The target is a bacterial 8-oxo-dGTP diphosphatase. The site is a loop and the charged helix that follows it, with neighbouring strand residues.

Target sequence: MSHSTSSLPNAGNCTARHLHVTCAIIERSGLVLAARRGPAMSMAGKWEFPGGKIEAGETATDCLRRELMEELTISARIGPALTPHTHHYSGILTVTLHPFLCTIEAGEPLAHEHDHLLWLPPAELAALDWAAADLPVLAEYLARR

Starting antibody Fv: VH: EVQLEQSGAELMKPGASVKISCKATGYIYDTSGFEWIKQRPGHSLEWIGEINPQLGEIYYNEKVKGKVTFTADASSNTAYMQLSSLTSEDSAVYYCARLTEYYQYWGQGTTLTVSS VL: DIELTQSPATLSVTPGDSVSLSCRASQSIKIRLHWYQQKSHESPRLLIKYAFERLSGIPSRFSGSGSGTDFTLSINSVETEDFGVYFCQQTKEVPFTFGGGTKLDIK

The predicted pose of the binder on its target:
Amino acid sequence: MSHSTSSLPNAGNCTARHLHVTCAIIERSGLVLAARRGPAMSMAGKWEFPGGKIEAGETATDCLRRELMEELTISARIGPALTPHTHHYSGILTVTLHPFLCTIEAGEPLAHEHDHLLWLPPAELAALDWAAADLPVLAEYLARR
Amino acid sequence: EVQLEQSGAELMKPGASVKISCKATGYIYDTSGFEWIKQRPGHSLEWIGEINPQLGEIYYNEKVKGKVTFTADASSNTAYMQLSSLTSEDSAVYYCARLTEYYQYWGQGTTLTVSS
Amino acid sequence: DIELTQSPATLSVTPGDSVSLSCRASQSIKIRLHWYQQKSHESPRLLIKYAFERLSGIPSRFSGSGSGTDFTLSINSVETEDFGVYFCQQTKEVPFTFGGGTKLDIK
Repeated sequence: MSHSTSSLPNAGNCTARHLHVTCAIIERSGLVLAARRGPAMSMAGKWEFPGGKIEAGETATDCLRRELMEELTISARIGPALTPHTHHYSGILTVTLHPFLCTIEAGEPLAHEHDHLLWLPPAELAALDWAAADLPVLAEYLARR
Repeated sequence: EVQLEQSGAELMKPGASVKISCKATGYIYDTSGFEWIKQRPGHSLEWIGEINPQLGEIYYNEKVKGKVTFTADASSNTAYMQLSSLTSEDSAVYYCARLTEYYQYWGQGTTLTVSS
Repeated sequence: DIELTQSPATLSVTPGDSVSLSCRASQSIKIRLHWYQQKSHESPRLLIKYAFERLSGIPSRFSGSGSGTDFTLSINSVETEDFGVYFCQQTKEVPFTFGGGTKLDIK
């Protein structure tokens, strides 16, 4: 993940960072995929909708398609967007999640960094221990159903 | 249809500065920032950087540190690249480009000639 | 900076031949490799993004494969409109470098 102009002395000073991250609500046969963050990831053990940081040169949908291939080895169709939701982790980090409904076009999810994958009915999703940034996305998804 | 229209060719003296524009027309919901790419005659493509006004992000190739400055006007959907302290090595065609999910749009290129 | 090495530098073929163009990265770039075509006096044209995703309007005779450090652009049954220079580009880390190109010439 590269999000820096290496010549700018931005790190460790009073400037907050704002990251833009995509995430996928992957639906299959009435179930939704949730992924648990592995031990090498930040917020290890928390559940999330898989995705990643939008990088230079990418559209949001290209970013998500790329992340799903890299993280889960699946080819996905990116469908309608949900509302972006912003979460403030600290005075120095803000994350805006850009969620999309997705379906799988090819492949079976195989986690490379996540340590567990679950397919759950929407009604059972709220029982998981979600990362804080993902909670508003989950709430919107459930409210739309 | 989306189009990227770049400002016209420039003939400049060494040491001068020049500002190249790239105006996007047409509506695109999901797009990349404005990519800037340099090509000297007979050479490969060189990525200069990106300005993404929607995400508030700017990226520069380290090799252009201090040479290039990006700005943008979101209301007119126009990106600008300023090159300063021009030398003959800055003579090239400069392209802007934007990616969408289905298509990549390129400006027509702006030829910069730096000659004493 | 990540270096991309393209080979061969020039490839001379007859229309109807099938060809493979190579791009090798100096370190892993996962699938973040893109293929461009440039004809004389034209802007570059993106053919394949993320190693294998063909853009809309790109003929099915073009395909990409590979991951990590070794990537291939394949053209099945080359047509006269395919002659030109092909570049690969990585977007794993800034600066997003391009390869030196492979010129596809008529034999």

Numbering runs sequentially along each chain. All structures and outcomes here are computed predictions, untested by experiment.

Does the heavy p.Ser32Asn/p.Leu55Ile variant lose or gain affinity relative to the starting design?

It loses predicted affinity. Heavy Ser32 originally rests against target Gly57 and Glu58, and heavy Leu55 against target His20. The variant cannot be placed reliably, and neither swap can be blamed alone.

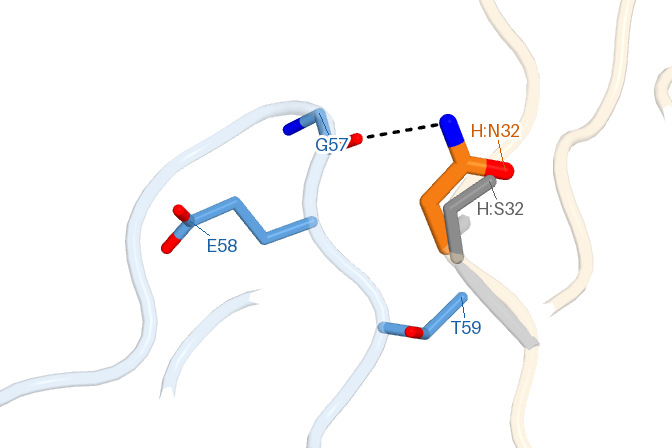
Heavy p.Ser32Asn near target Gly57, Glu58 and Thr59, with the old side chain gray, the new orange and the target blue. In every panel, a dashed line is a polar contact in that particular model; the discussion ignores those that don't recur across predictions.

Would heavy p.Glu35Tyr/p.Glu57Asp/p.Leu99Val hurt binding?

Yes, it is predicted to hurt badly, leaving no dependable pose. Heavy Glu35 hydrogen-bonds to the target Gly57 backbone, heavy Leu99 meets target Thr59, and heavy Glu57 is peripheral. A bulky tyrosine may fit poorly against the loop.

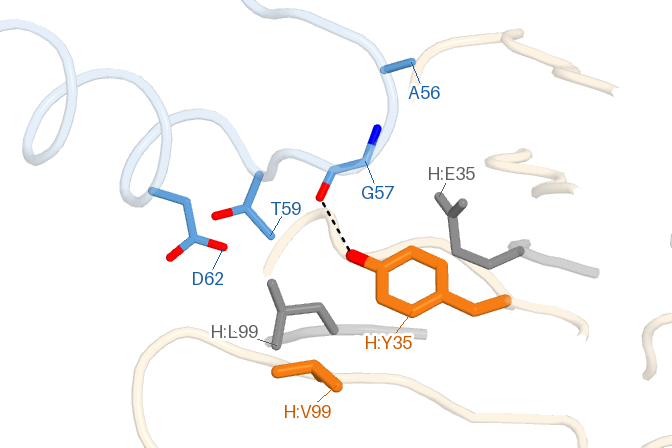
Heavy p.Glu35Tyr/p.Leu99Val near target Gly57 and Thr59.

Is binding preserved with heavy p.Leu55Tyr/p.Thr100Ser?

Preserved and improved, in the model, so this becomes the parent sequence. Heavy Tyr55 keeps leucine's contact with target His20 and also reaches Ile54. Heavy residue 100 only grazes the target either way, making the larger ring the likelier contributor, though it is not tested alone.

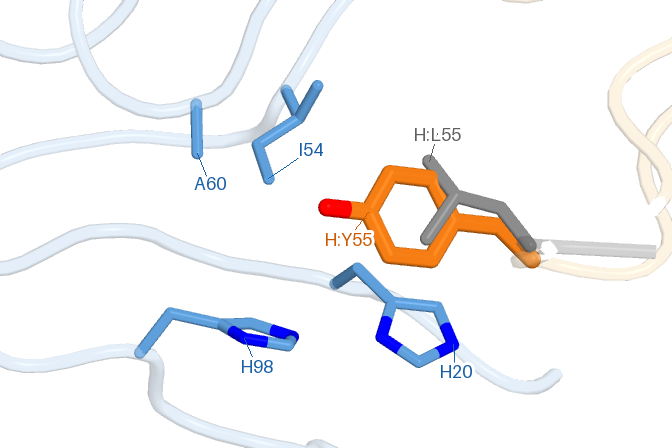
Heavy p.Leu55Tyr near target His20 and Ile54.

Does light p.Phe96Leu lose or gain affinity?

It gains predicted affinity and is carried forward. Both side chains lie against target Ala56, and heavy Asp30 adds packing with target Thr61. Leucine may fit alanine's methyl group better, but the contacts do not settle why.

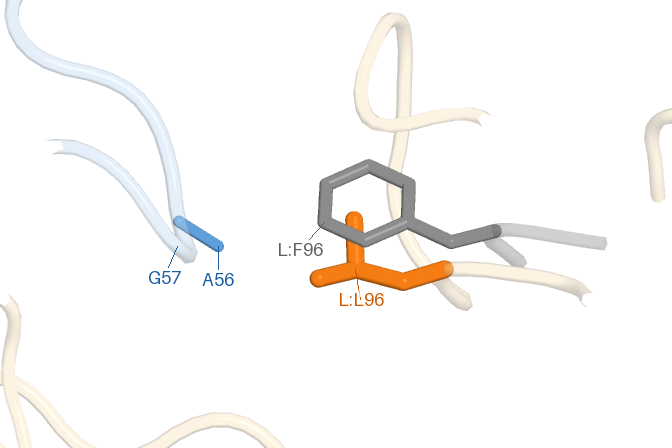
Light p.Phe96Leu near target Ala56 and Gly57.

Would heavy p.Thr31Val/p.Leu99Tyr/light p.Arg32Lys weaken the antibody's hold?

Yes, a large loss is predicted, with no trustworthy pose. Light Arg32 forms a salt bridge with target Glu70, which the shorter lysine might not reproduce. Tyrosine replacing heavy Leu99 could crowd target Thr59, while heavy Thr31 has little contact to lose.

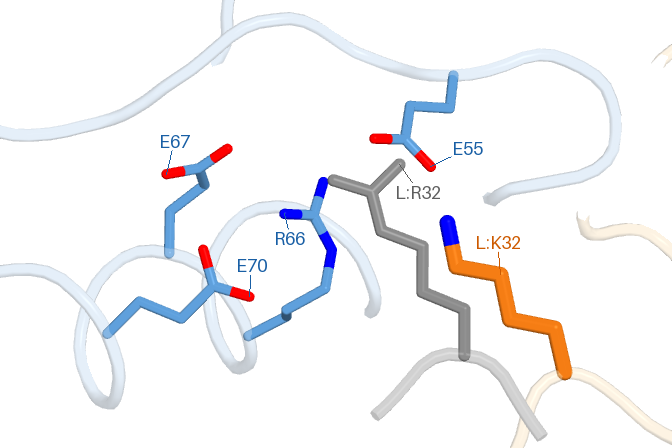
Light p.Arg32Lys near target Arg66 and Glu70.

Is binding preserved in the heavy p.Tyr55Ile/light p.Lys49Gln variant?

No, modelled binding is greatly reduced and the placement is uncertain. The swaps remove the ring spanning target His20 and Ile54 and the positive charge paired with target Asp62. Either loss could matter.

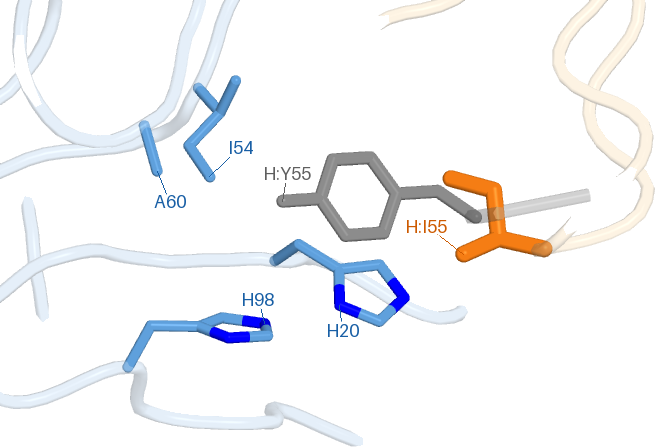
Heavy p.Tyr55Ile, overlaid on the parent pose, near target His20 and Ile54.

Is affinity lost or gained with heavy p.Tyr55Asn/light p.Ile31Val/p.Arg32Met?

Much is lost in the prediction, and no clear pose emerges. Besides removing the heavy Tyr55 ring, the variant shortens light Ile31, which covers target Arg66, Met69 and Glu70. Neutral methionine also cannot replace the salt bridge to target Glu70.

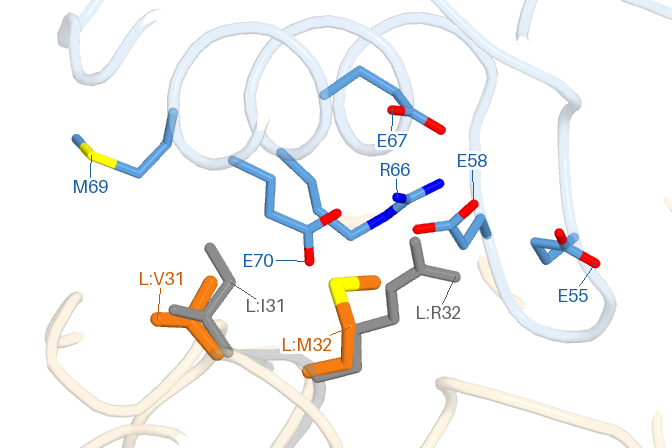
Light p.Ile31Val/p.Arg32Met, overlaid on the parent pose, near target Arg66, Met69 and Glu70.

Would light p.Tyr50Gly/p.Thr91Val hurt binding?

Yes, severely, by prediction. Light Tyr50 hydrogen-bonds to target Glu58 and lies across Asp62 and Arg66, whereas light Thr91 only brushes target Ala56. Neither replacement keeps a stable contact. Light Lys30 and Ile31 also lose helix contacts, which a new backbone hydrogen bond between heavy Tyr55 and target His20 apparently cannot offset.

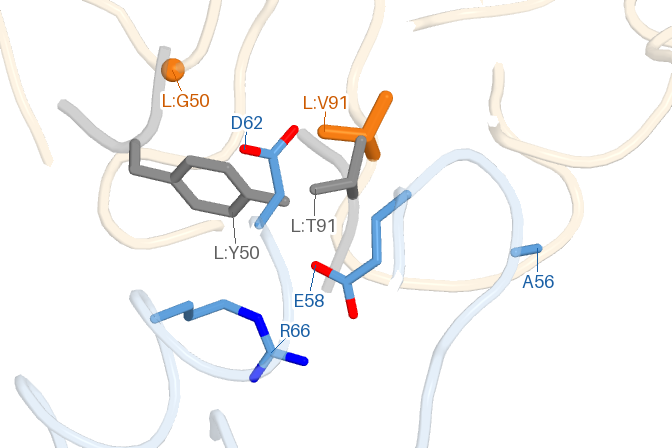
Light p.Tyr50Gly/p.Thr91Val near target Ala56, Glu58, Asp62 and Arg66.

Does binding survive heavy p.Thr31Tyr/p.Tyr55Lys/light p.Ile31Val?

It is predicted to fall sharply, with the pose unresolved. Flexible lysine may cover target His20 and Ile54 less well than tyrosine. Enlarging the marginal heavy Thr31, or trimming light Ile31 at the helix, could also contribute.

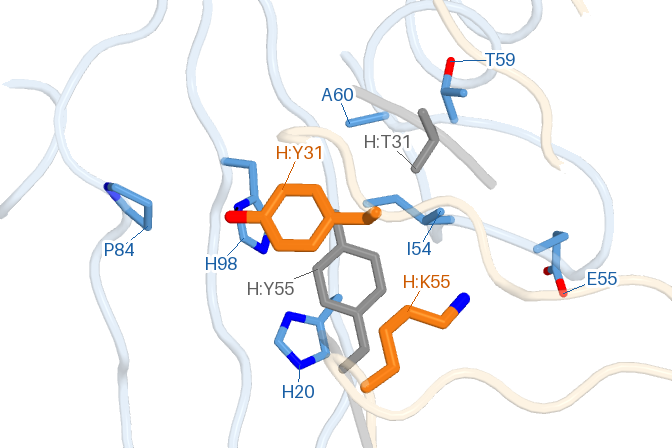
Heavy p.Thr31Tyr/p.Tyr55Lys near target His20, Ile54 and Thr59.

Does heavy p.Asp30Tyr/p.Glu35Thr/p.Glu57Phe lose or gain affinity?

It loses a great deal of computed affinity. Heavy Asp30 hydrogen-bonds to the backbone of target Ala60 and Thr61 and to the Thr61 side chain; a carboxylate suits the exposed amides at a helix's start. Tyrosine trades these bonds for packing on target Phe100, plausibly the main cost. Heavy Phe57 reaches target Ala56, heavy Thr35 makes no lasting contact, and light Tyr50 stops packing against target Glu58.

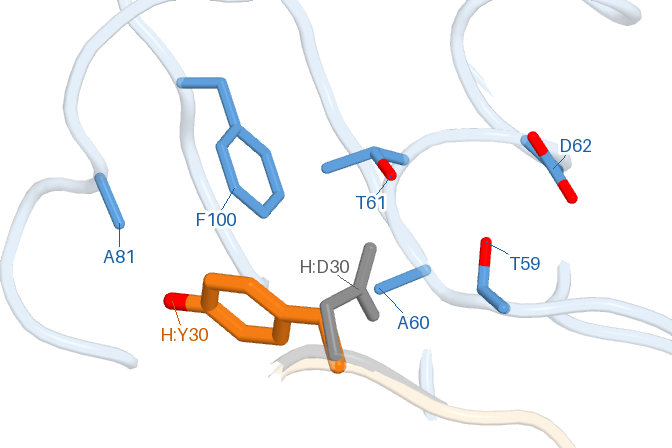
Heavy p.Asp30Tyr near target Ala60, Thr61 and Phe100.

Would heavy p.Ser32Pro/p.Tyr59Leu/light p.Tyr50Phe impair binding?

Yes, it is expected to suffer greatly, and the model finds no convincing pose. Phenylalanine lacks the hydroxyl that bonds to target Glu58. Proline may distort the heavy loop beside target Gly57, and leucine replaces a ring resting on target Ala56.

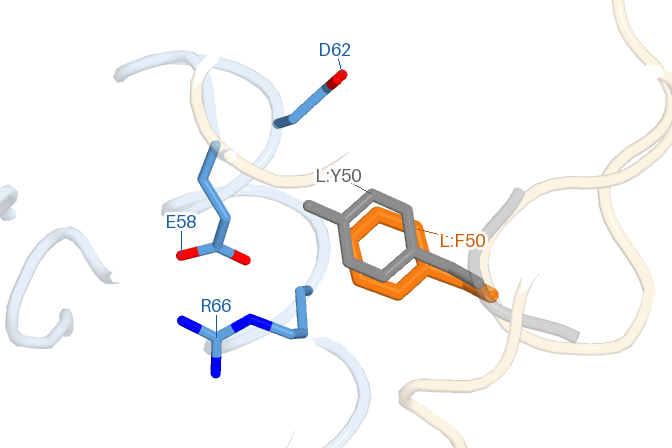
Light p.Tyr50Phe, overlaid on the parent pose, near target Glu58, Asp62 and Arg66.

Is binding preserved with light p.Tyr50Ser/p.Leu96Tyr?

No, predicted binding is much reduced, and the new contacts are uncertain. Serine is probably too small to span target Glu58, Asp62 and Arg66. Tyrosine restores a ring beside target Ala56, where leucine already outperforms phenylalanine.

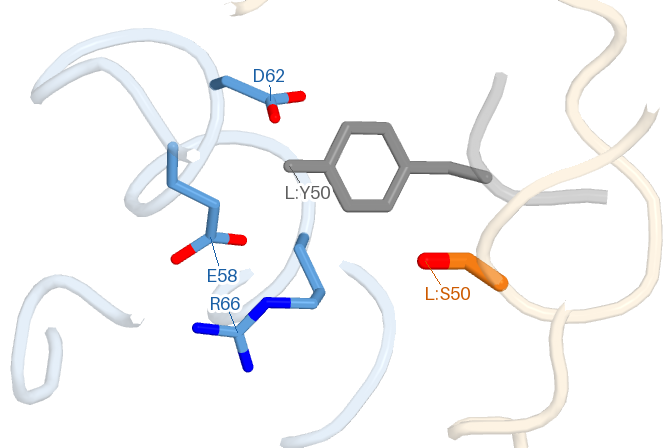
Light p.Tyr50Ser near target Glu58, Asp62 and Arg66.

Does heavy p.Glu57Arg lose or gain affinity?

Neither, in the model, so the parent sequence stays. Glutamate merely skims target His18, while arginine hydrogen-bonds to the target Ile54 backbone. Heavy Asp30 meanwhile loses its packing with target Thr61, and the new bond brings no evident net benefit.

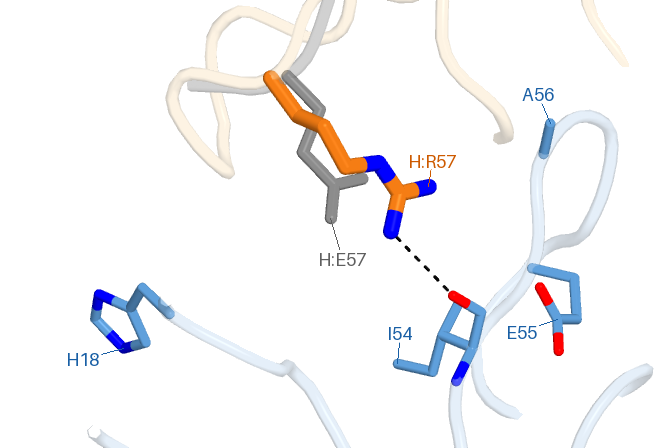
Heavy p.Glu57Arg near target His18 and Ile54.

Would heavy p.Asp30Leu/light p.Lys30Pro hurt binding?

Yes, it is predicted to hurt considerably, with no reliable placement. Leucine's side chain cannot make aspartate's hydrogen bonds to target Ala60 and Thr61. Proline removes the lysine lying against target Glu70 and may reshape the light loop.

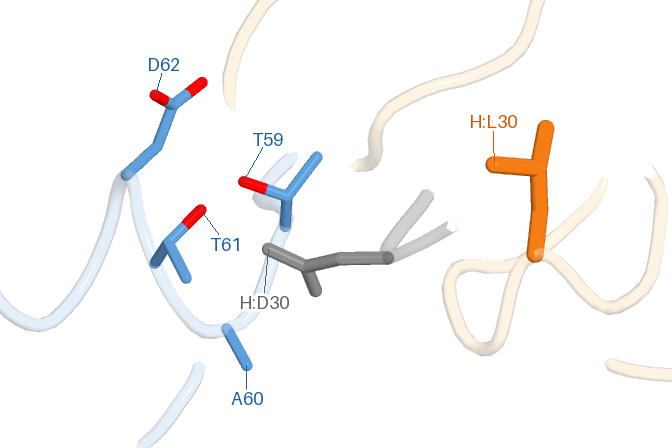
Heavy p.Asp30Leu, overlaid on the parent pose, near target Ala60 and Thr61.

Is binding preserved with heavy p.Glu57Arg/p.Leu99Ser/light p.Thr91Lys?

It is predicted to improve, and this becomes the parent sequence. Heavy Arg57 hydrogen-bonds to the backbone of target Ile54 and Glu55, and light Lys91 to that of target Gly57, where their predecessors hardly touch the target. Heavy Ser99 gives up leucine's packing on target Thr59. Long donors suit exposed loop carbonyls, but arginine alone changes little, so the gain appears to need at least one companion swap.

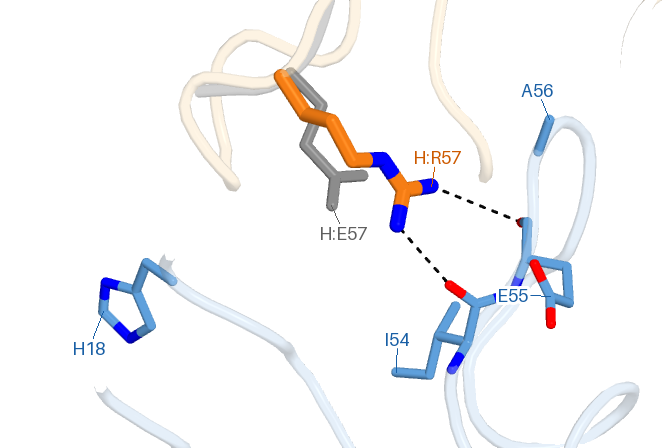
Heavy p.Glu57Arg near target Ile54, Glu55 and Ala56.

Does heavy p.Tyr29Arg/p.Asn52Asp/p.Tyr103His lose or gain affinity?

Predicted affinity is about the same, and the swaps are not kept. None of these positions steadily contacts the target before or after. Light Phe52 gains packing on target Met69, while light Lys91 loses its bond to target Gly57, suggesting that bond is not indispensable.

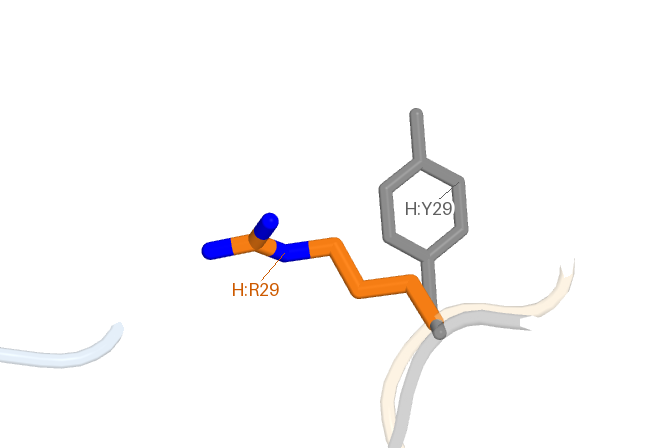
Heavy p.Tyr29Arg, with no target residue close enough to draw.

The best design carries heavy p.Leu55Tyr/p.Glu57Arg/p.Leu99Ser/p.Thr100Ser and light p.Thr91Lys/p.Phe96Leu. It is predicted to bind far better than the start, with a confidently modelled interface.

Final sequence: VH: EVQLEQSGAELMKPGASVKISCKATGYIYDTSGFEWIKQRPGHSLEWIGEINPQYGRIYYNEKVKGKVTFTADASSNTAYMQLSSLTSEDSAVYYCARSSEYYQYWGQGTTLTVSS VL: DIELTQSPATLSVTPGDSVSLSCRASQSIKIRLHWYQQKSHESPRLLIKYAFERLSGIPSRFSGSGSGTDFTLSINSVETEDFGVYFCQQKKEVPLTFGGGTKLDIK

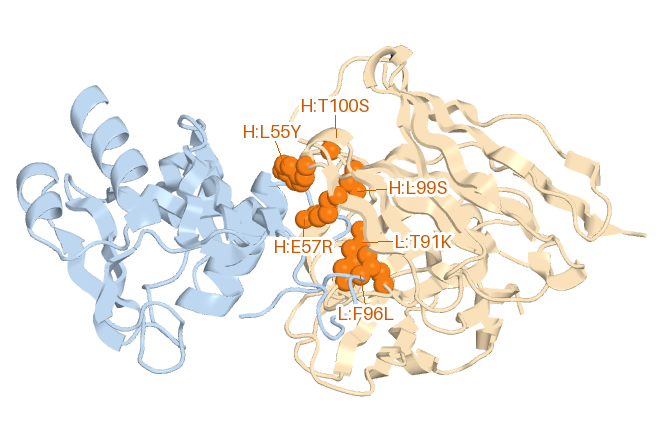
The final complex, with the target pale blue, the antibody pale orange and changed side chains as orange spheres.

Along the target helix, the predictions favor keeping heavy Asp30 as a hydrogen-bond acceptor, light Tyr50 as a ring with a hydroxyl, and light Ile31 for hydrophobic packing. They also favor complementary charges: light Arg32, Lys49 and Glu53 opposite target Glu70, Asp62 and Arg65, respectively. Support for these comes from contacts and combined swaps, so individual contributions remain uncertain.

At the target loop, they favor an aromatic heavy Tyr55 across target His20 and Ile54, and an aliphatic light Leu96 beside target Ala56. Long donors at heavy 57 and light 91, combined with a small heavy Ser99, reach the loop's backbone. The predictions argue against rings at light 96, small residues at light 50, and combinations that remove the heavy Tyr55 ring, the heavy Asp30 hydrogen bonds or the salt-bridging charges.